# Mutating a minibinder against a bacterial DUF86 domain-containing protein

The target was a bacterial DUF86 domain-containing protein.

Target sequence: MKDLLCEYYKNLVQSIQWLEKSFQRCQGIAPDSEENIEKLETFAARFSRSVDILINKFLRSLDLAELESVERRLDSVIRAEKRGFVENYEELIELKNLRNELAHEYLEELFLQKIALVEEYSKKLFQIVQRIDWYMKNSNFCE

Starting minibinder: MEKLKKFVKEQAKGAAYYLRAIYKKKNLTLEEVKEAIKEMLENVPESLDRAAKVYGIPEELFELAKELFIEEGAKKTLELLKKQ

Predicted structure:
């Protein structure tokens, strides 16, 4: 269990580093060229990957490592709030909802309308992972 | 300078929510909370610098941002702990 938790933690951190690169590259660009659209698509894909790792892998594995029930997804996000990762667990639900919206958008125009939210929610995601870093280093799970 | 102040305020808020959730002691002094934040930064020494870089804070201001974060984070943490 701790080996899987530490693997998911490392994967989460790595995914955030890639997302940070896209976040910086996409500052102030518009979807007015094929190159810029590709950058924005990569940004959204990296956001979605980081949200998946956080919610579906890291938080679940942390619950298992601390011998918590993993029967309900809502319990995992409520525990994330109690651990200090977010102000309230609805922030995690909002991240998941945007990720799901991005996965279901087949039309480029509708997809690009969501990019402002990807930027805003990436800022939240960076803060969440910063708090996770503090938690993981304080807990010594992954020496 | 206003960008720096906004960054510090946001980081201080995040640290305060985390520390409130972790510490059970409600009668910490300001200096005790500052030491907790310093220990937190020592455990993850690149954490604040990476956040500052992403936010667009110039590198020459990273040490000032750290000093302000410790002060503002401790004040906000103490404020939240007293309201429990």
């Amino acid at each position: 269990m701790k080996d899987l938790l530490c693997e998911y933690y490392k994967n989460l951190v790595q995914s955030i580093q890639w997302l940070e690169k896209s976040f910086q590259r996409c500052q102030g660009i518009a979807p007015d060229s094929e190159e810029n659209i590709e950058k924005l698509e990569t940004f959204a894909a990296r956001f979605s990957r980081s949200v998946d790792i956080l919610i579906n892998k890291f938080l679940r594995s942390l619950d298992l490592a601390e011998l918590e029930s993993v029967e309900r997804r809502l319990d995992s996000v409520i525990r994330a709030e109690k651990r200090g990762f977010v102000e309230n667990y609805e922030e995690l639900i909002e991240l998941k909802n945007l990720r799901n919206e991005l996965a279901h958008e087949y039309l480029e125009e509708l997809f690009l309308q969501k990019i402002a939210l990807v930027e805003e929610y990436s800022k939240k995601l960076f803060q969440i992972v910063q708090r996770i870093d503090w938690y993981m280093k304080n807990s010594n799970f992954c020496e | 300078m206003e960008k720096l102040k906004k960054f510090v305020k946001e980081q201080a808020k995040g640290a305060a929510y985390y520390l409130r959730a972790i510490y059970k002691k409600k009668n910490l002094t300001l200096e005790e909370v500052k030491e907790a934040i310093k220990e937190m930064l020592e455990n993850v020494p690149e954490s604040l610098d990476r956040a500052a870089k992403v936010y667009g804070i110039p590198e020459e201001l990273f040490e000032l941002a750290k000093e302000l974060f410790i002060e503002e984070g401790a004040k906000k943490t103490l404020e939240l702990l007293k309201k429990q």

All structures and all changes in binding described here came from computation, and none was measured.

## Around the target's Trp134

The first mutant had lysine in place of Ala15, a residue in the binder's helix 1 that rested against the target's Trp134. It was far less likely to bind than the starting design, by the model. No reliable bound arrangement emerged. A long, positive side chain was probably a poor neighbor for the target's nearby Arg131.

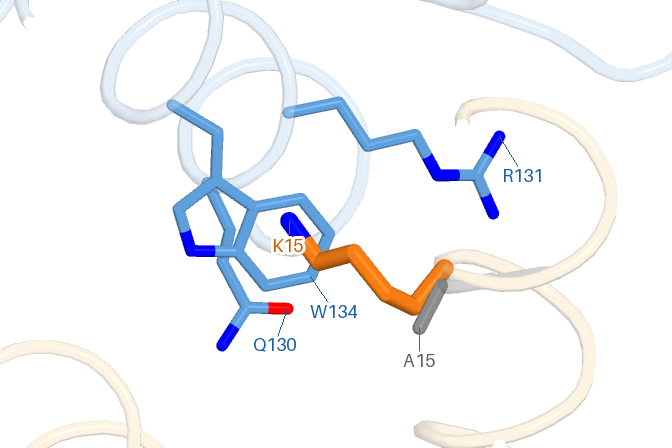
Lysine in place of Ala15, overlaid on the earlier pose near Gln130, Arg131 and Trp134, with the old side chain gray, the new one orange and target residues blue. Only one of the repeated predictions is pictured each time, with dashes for its possible hydrogen bonds; the text goes by what most predictions agree on, which may be fewer bonds.

Proline in place of Ala15 put a ring at the same point of contact with Trp134. Predicted affinity was lower. Pro15 still touched the tryptophan, but the binder's Tyr18 lost its packing and hydrogen bond there and bonded to the backbone of the target's Asn138. The binder's Glu10 gained a salt bridge with the target's Arg131, while coming close to the like-charged Glu87. Proline lacks a backbone hydrogen to donate and may have distorted the helix.

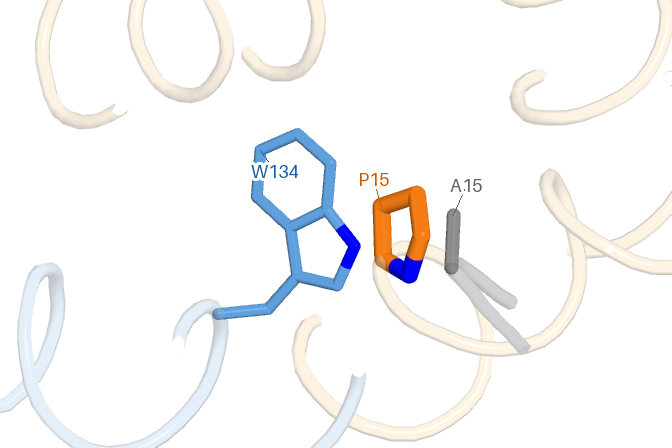
Proline in place of Ala15 beside Trp134, with the old binder overlaid on the new pose.

The binder's Val44 lay in a loop against the target's Asp133, Trp134 and Lys137. With phenylalanine in its place, the modelled interface deteriorated sharply. The complex could not be placed with confidence, which suggested that a space suited to valine could not hold an aromatic ring.

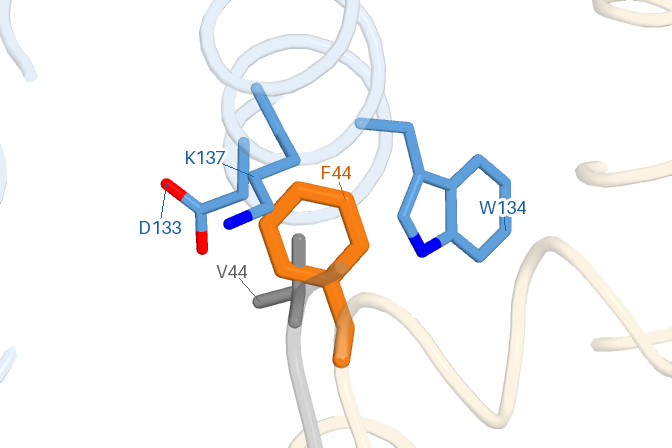
Phenylalanine in place of Val44, with Asp133, Trp134 and Lys137.

## Along helices 1 and 3

Glutamate in place of Arg50 reversed a charge in the binder's helix 3, where the arginine had formed a salt bridge with the target's Glu20. Predicted affinity was much lower. There was no dependable pose to inspect, but the mutation removed a long, positive side chain and probably set two acids close together.

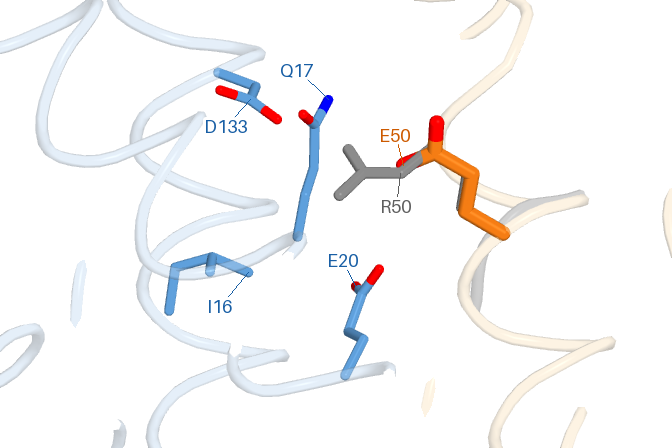
Glutamate in place of Arg50, overlaid on the earlier pose near Ile16, Gln17, Glu20 and Asp133.

Gly14, in the binder's helix 1, only grazed the target's Arg131 and Trp134. Proline in its place made the mutant much less likely to bind, by the model. No convincing complex was found. The helix may have needed glycine's tiny size to approach the target, and proline could also have kinked it.

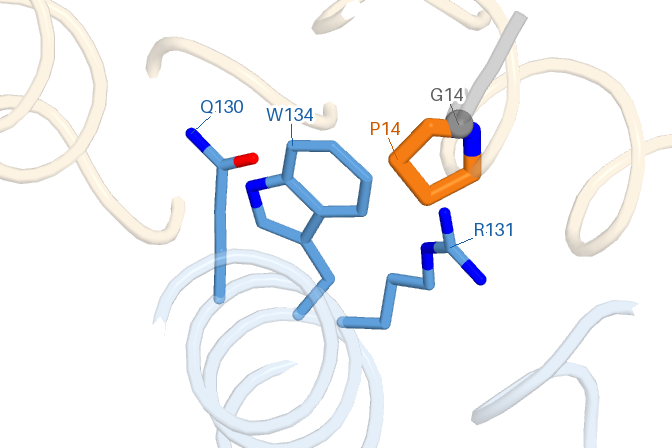
Proline in place of Gly14, overlaid on the earlier pose near Gln130, Arg131 and Trp134.

Next came phenylalanine in place of Ala51, a helix 3 residue in faint contact with the target's Gln130. The modelled interface deteriorated severely. The binder had no well-defined position on the target, perhaps because the gap there was too narrow for a large, rigid ring.

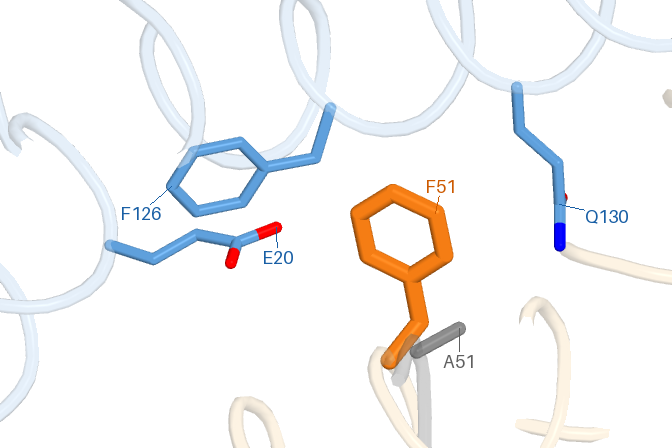
Phenylalanine in place of Ala51, with Glu20, Phe126 and Gln130.

The binder's Tyr17, in helix 1, both lay against the target's Glu87 and hydrogen-bonded to it. Arginine in its place gave a far lower predicted affinity. Although arginine can pair with glutamate, no trustworthy pose resulted. The site seemed to favor tyrosine's flat ring and hydroxyl over a flexible chain, and the target's Arg131 may have repelled the added charge.

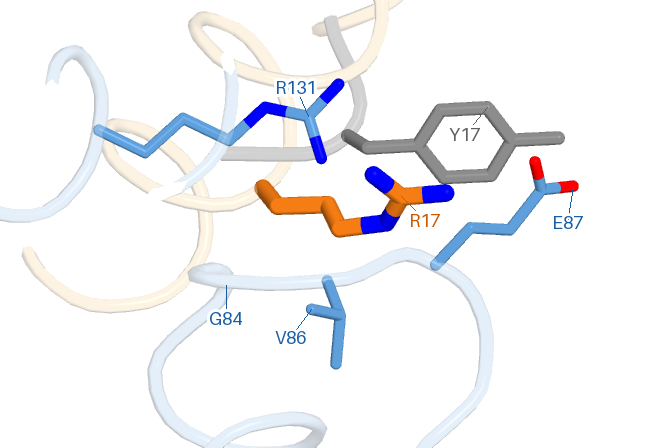
Arginine in place of Tyr17, with Gly84, Val86, Glu87 and Arg131.

One turn along, arginine in place of Ala21 replaced a methyl group that sat against the target's Arg83. By the model, this mutant was far less likely to bind. Its placement was uncertain. Crowding and repulsion were both plausible, since the target presented Arg79, Lys82 and Arg83 in that region.

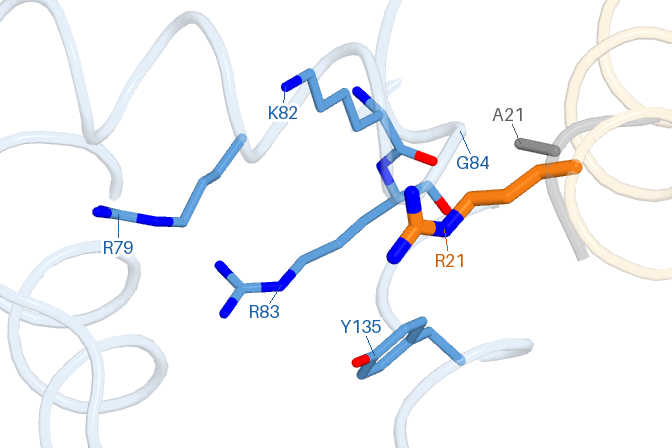
Arginine in place of Ala21, overlaid on the earlier pose near Arg79, Lys82, Arg83, Gly84 and Tyr135.

Alanine in place of Arg50 cut back the binder side chain that had paired with the target's Glu20. Predicted affinity fell steeply, and the model settled on no credible complex. Repulsion alone therefore could not account for both mutants at this position. Arginine itself appeared to contribute, through its charge, its reach across the target surface, or both.

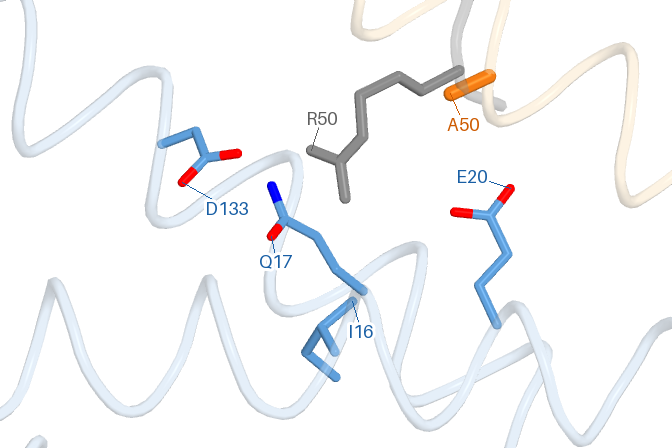
Alanine in place of Arg50, with Ile16, Gln17, Glu20 and Asp133.

Also in helix 3, the binder's Lys53 just brushed the target's Gln24. Glutamate in its place left predicted affinity essentially unchanged, and the mutation was not kept. Glu53 hydrogen-bonded to Gln24 through its own backbone. The position apparently accepted a long, polar side chain of either charge.

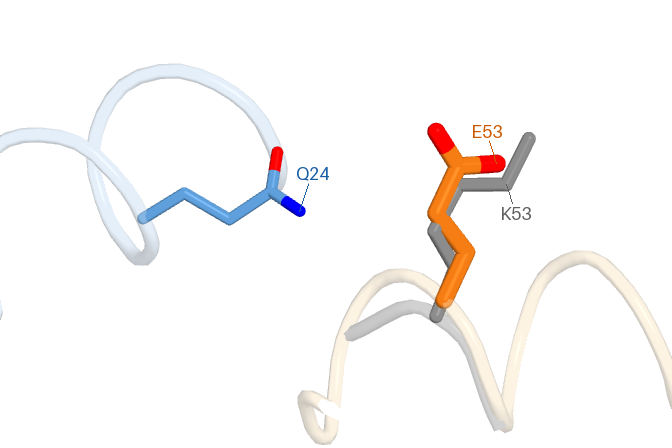
Glutamate in place of Lys53, with Gln24.

Tyrosine in place of Ile22 altered a helix 1 residue that nestled against the target's Tyr135. The modelled interface deteriorated. Tyr22 touched and hydrogen-bonded to the target's Asn138, giving up Tyr135. The new polar contact probably did not repay the loss of hydrophobic packing, and the starting design remained the baseline.

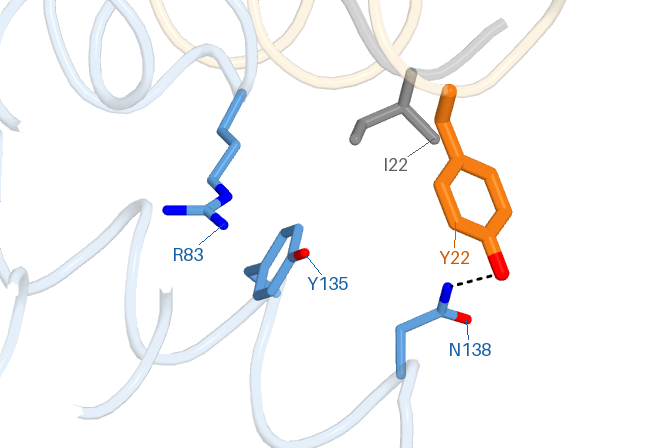
Tyrosine in place of Ile22, with Arg83, Tyr135 and Asn138.

## Near the target's Gln130 and Arg131

Aspartate in place of Ala15 brought an acid to the binder position that leaned on Trp134. Predicted affinity was higher, and this mutant became the baseline. Asp15 kept the tryptophan contact while adding a salt bridge to the target's Arg131 and a hydrogen bond to Gln130. A short, negative side chain seemed to suit this spot, consistent with the earlier lysine result.

Other contacts shifted too. The binder's Gln11 bonded to Gln127, Tyr18 reached Phe85 and Ser47 settled against Trp134. Among the losses was the salt bridge from the binder's Lys13 to the target's Glu87.

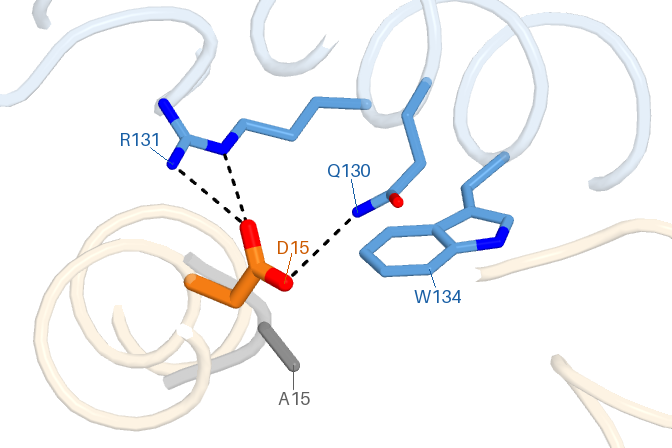
Aspartate in place of Ala15, with Gln130, Arg131 and Trp134.

On the new baseline, aspartate in place of Gly14 changed the adjacent binder residue, which lightly touched Arg131. The mutant was much less likely to bind, by the model, and yielded no reliable pose. Being near the arginine was not enough to make an acid useful. Together with the proline mutant, this suggested that position 14 had little room for a side chain.

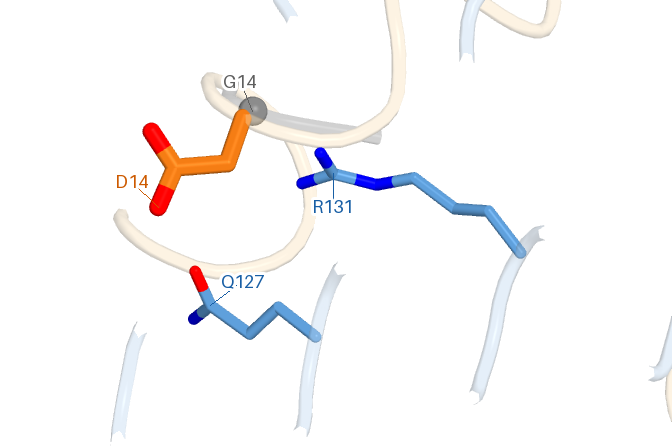
Aspartate in place of Gly14, overlaid on the earlier pose near Gln127 and Arg131.

The binder's Ala51 still made only glancing contact with Gln130. With asparagine in its place, the modelled interface improved greatly, and the mutation joined Asp15 in the baseline. Asn51 lay against the target's Phe126 and Gln127 and hydrogen-bonded to Gln130. A compact amide probably filled a partly polar gap that phenylalanine had overfilled. The gain came despite the loss of the Gln11 bond to Gln127 and the Arg50 salt bridge to Glu20, so that bridge may not have been Arg50's whole contribution.

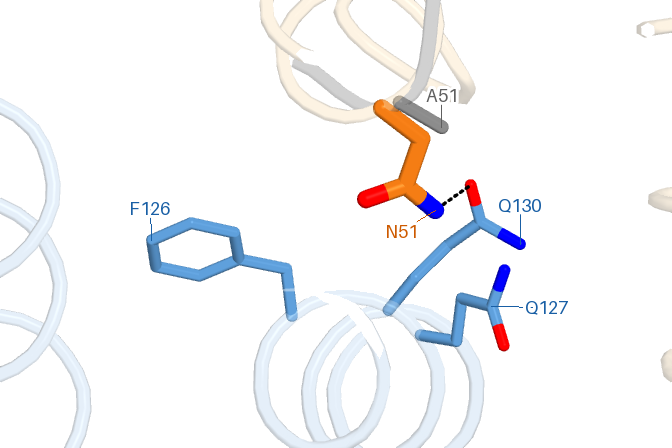
Asparagine in place of Ala51, with Phe126, Gln127 and Gln130.

## The binder's helices and first loop

Isoleucine in place of Lys53 changed a binder residue that now skimmed the target's Glu20 and Gln24. Predicted affinity was far lower than the baseline's. Ile53 made the same marginal contacts, so these did not explain the drop. Since glutamate had been tolerated on the earlier baseline, a branched, hydrophobic residue may have been ill suited to this polar edge.

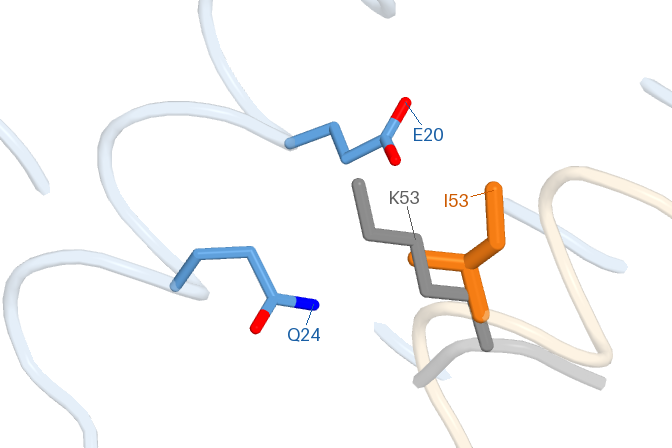
Isoleucine in place of Lys53, with Glu20 and Gln24.

Alanine in place of Asp15 restored the binder's original residue at the contact with Gln130, Arg131 and Trp134, leaving Asn51 as the only mutation. By the model, it was less likely to bind than the baseline. Ala15 retained only Trp134, while Tyr18 lost the target's Phe85 and Asn51 lost Gln127. New hydrogen bonds from the binder's Ser47 to Gln130 and Tyr55 to Gln127 evidently did not compensate. Asp15 thus still helped alongside Asn51, and it stayed.

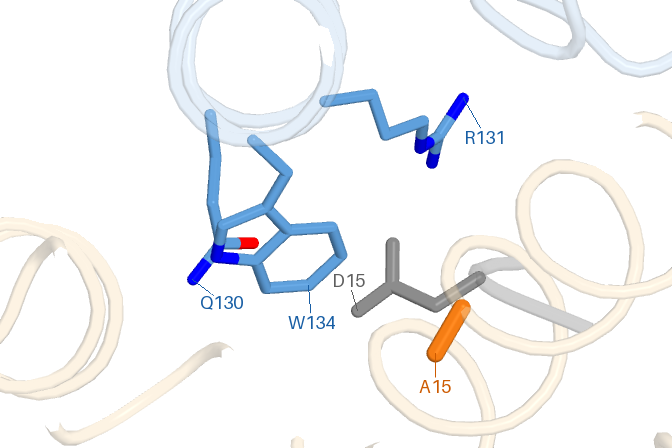
Alanine in place of Asp15, with Gln130, Arg131 and Trp134.

Methionine in place of Tyr17 exchanged the binder's ring and hydroxyl at Glu87 for a flexible, nonpolar chain. The modelled interface deteriorated markedly. Met17 touched the target's Val86, Glu87 and Arg131 but made no hydrogen bond, and the Tyr18 contact with Phe85 and Asn51 contact with Gln127 disappeared. As with arginine, the likely problem was losing a rigid ring that presented a hydroxyl to Glu87.

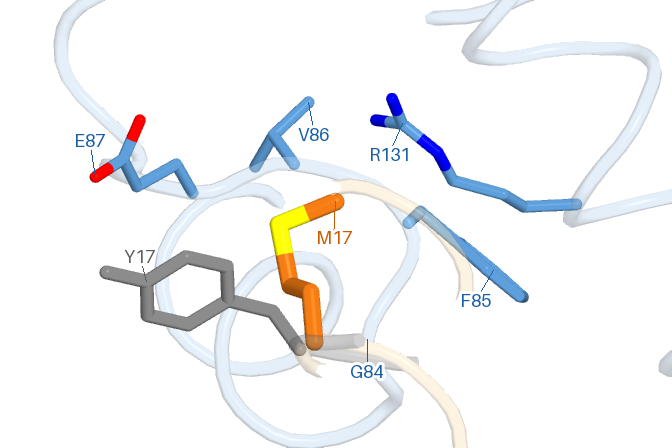
Methionine in place of Tyr17, with Gly84, Phe85, Val86, Glu87 and Arg131.

Leu28, in the loop after the binder's helix 1, had no sustained contact with the target. Alanine in its place raised predicted affinity, and the mutation was carried forward. Ala28 was equally out of reach of the target. Elsewhere, the binder's Leu41 met Trp134 and Arg50 regained its salt bridge with Glu20, while Gln11, Asp15 and Asn51 lost their hydrogen bonds to Gln130. The contacts offered no clear explanation, though the smaller residue may have let the helices settle differently.

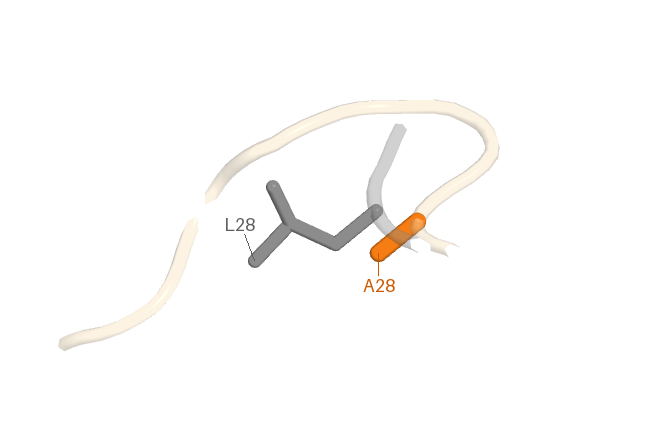
Alanine in place of Leu28, with no target residue near enough to be drawn.

## What this target wants from a binder

The best design combined aspartate in place of Ala15, alanine in place of Leu28 and asparagine in place of Ala51. Its interface was modelled with confidence, and its predicted affinity was far higher than that of the starting design.

Final minibinder: MEKLKKFVKEQAKGDAYYLRAIYKKKNATLEEVKEAIKEMLENVPESLDRNAKVYGIPEELFELAKELFIEEGAKKTLELLKKQ

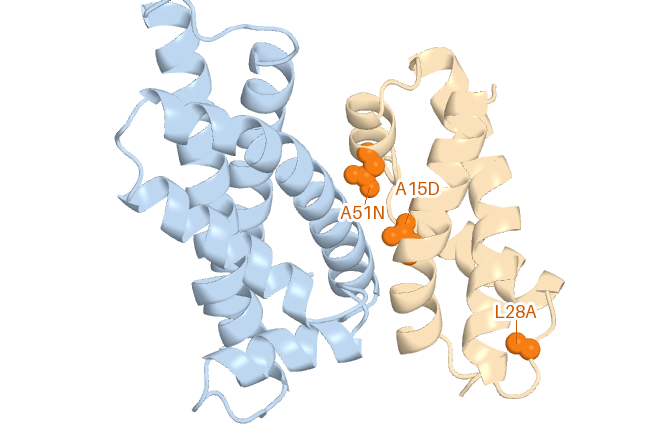
The whole final complex, with the target pale blue, the binder pale orange and side chains that differ from the start as orange spheres.

The predictions favored a close-fitting, largely hydrophobic shell around the target's Trp134, supplied by the binder's Tyr18, Met40, Leu41, Val44, Leu48 and Phe69. Tyr18 also spanned the target's Gly84, Phe85, Arg131 and Tyr135, while the binder's Val54 covered Phe23, Lys123 and Phe126. Of these binder residues only Val44 was mutated, so the others' importance was inferred from their contacts.

Around that shell, the predictions favored specific polar partners: a short acid at binder position 15 for the target's Arg131, tyrosine at 17 for Glu87, arginine at 50 near Glu20, and a compact amide at 51 beside Gln127. They also preferred glycine at 14, alanine at 21, isoleucine over tyrosine at 22, a long polar residue at 53 and, probably for indirect reasons, alanine over leucine at 28.

The model disfavored proline in helix 1, aromatic bulk at binder positions 44 and 51, isoleucine at 53, and long, positive side chains at 15, 17 and 21, near the target's own arginines.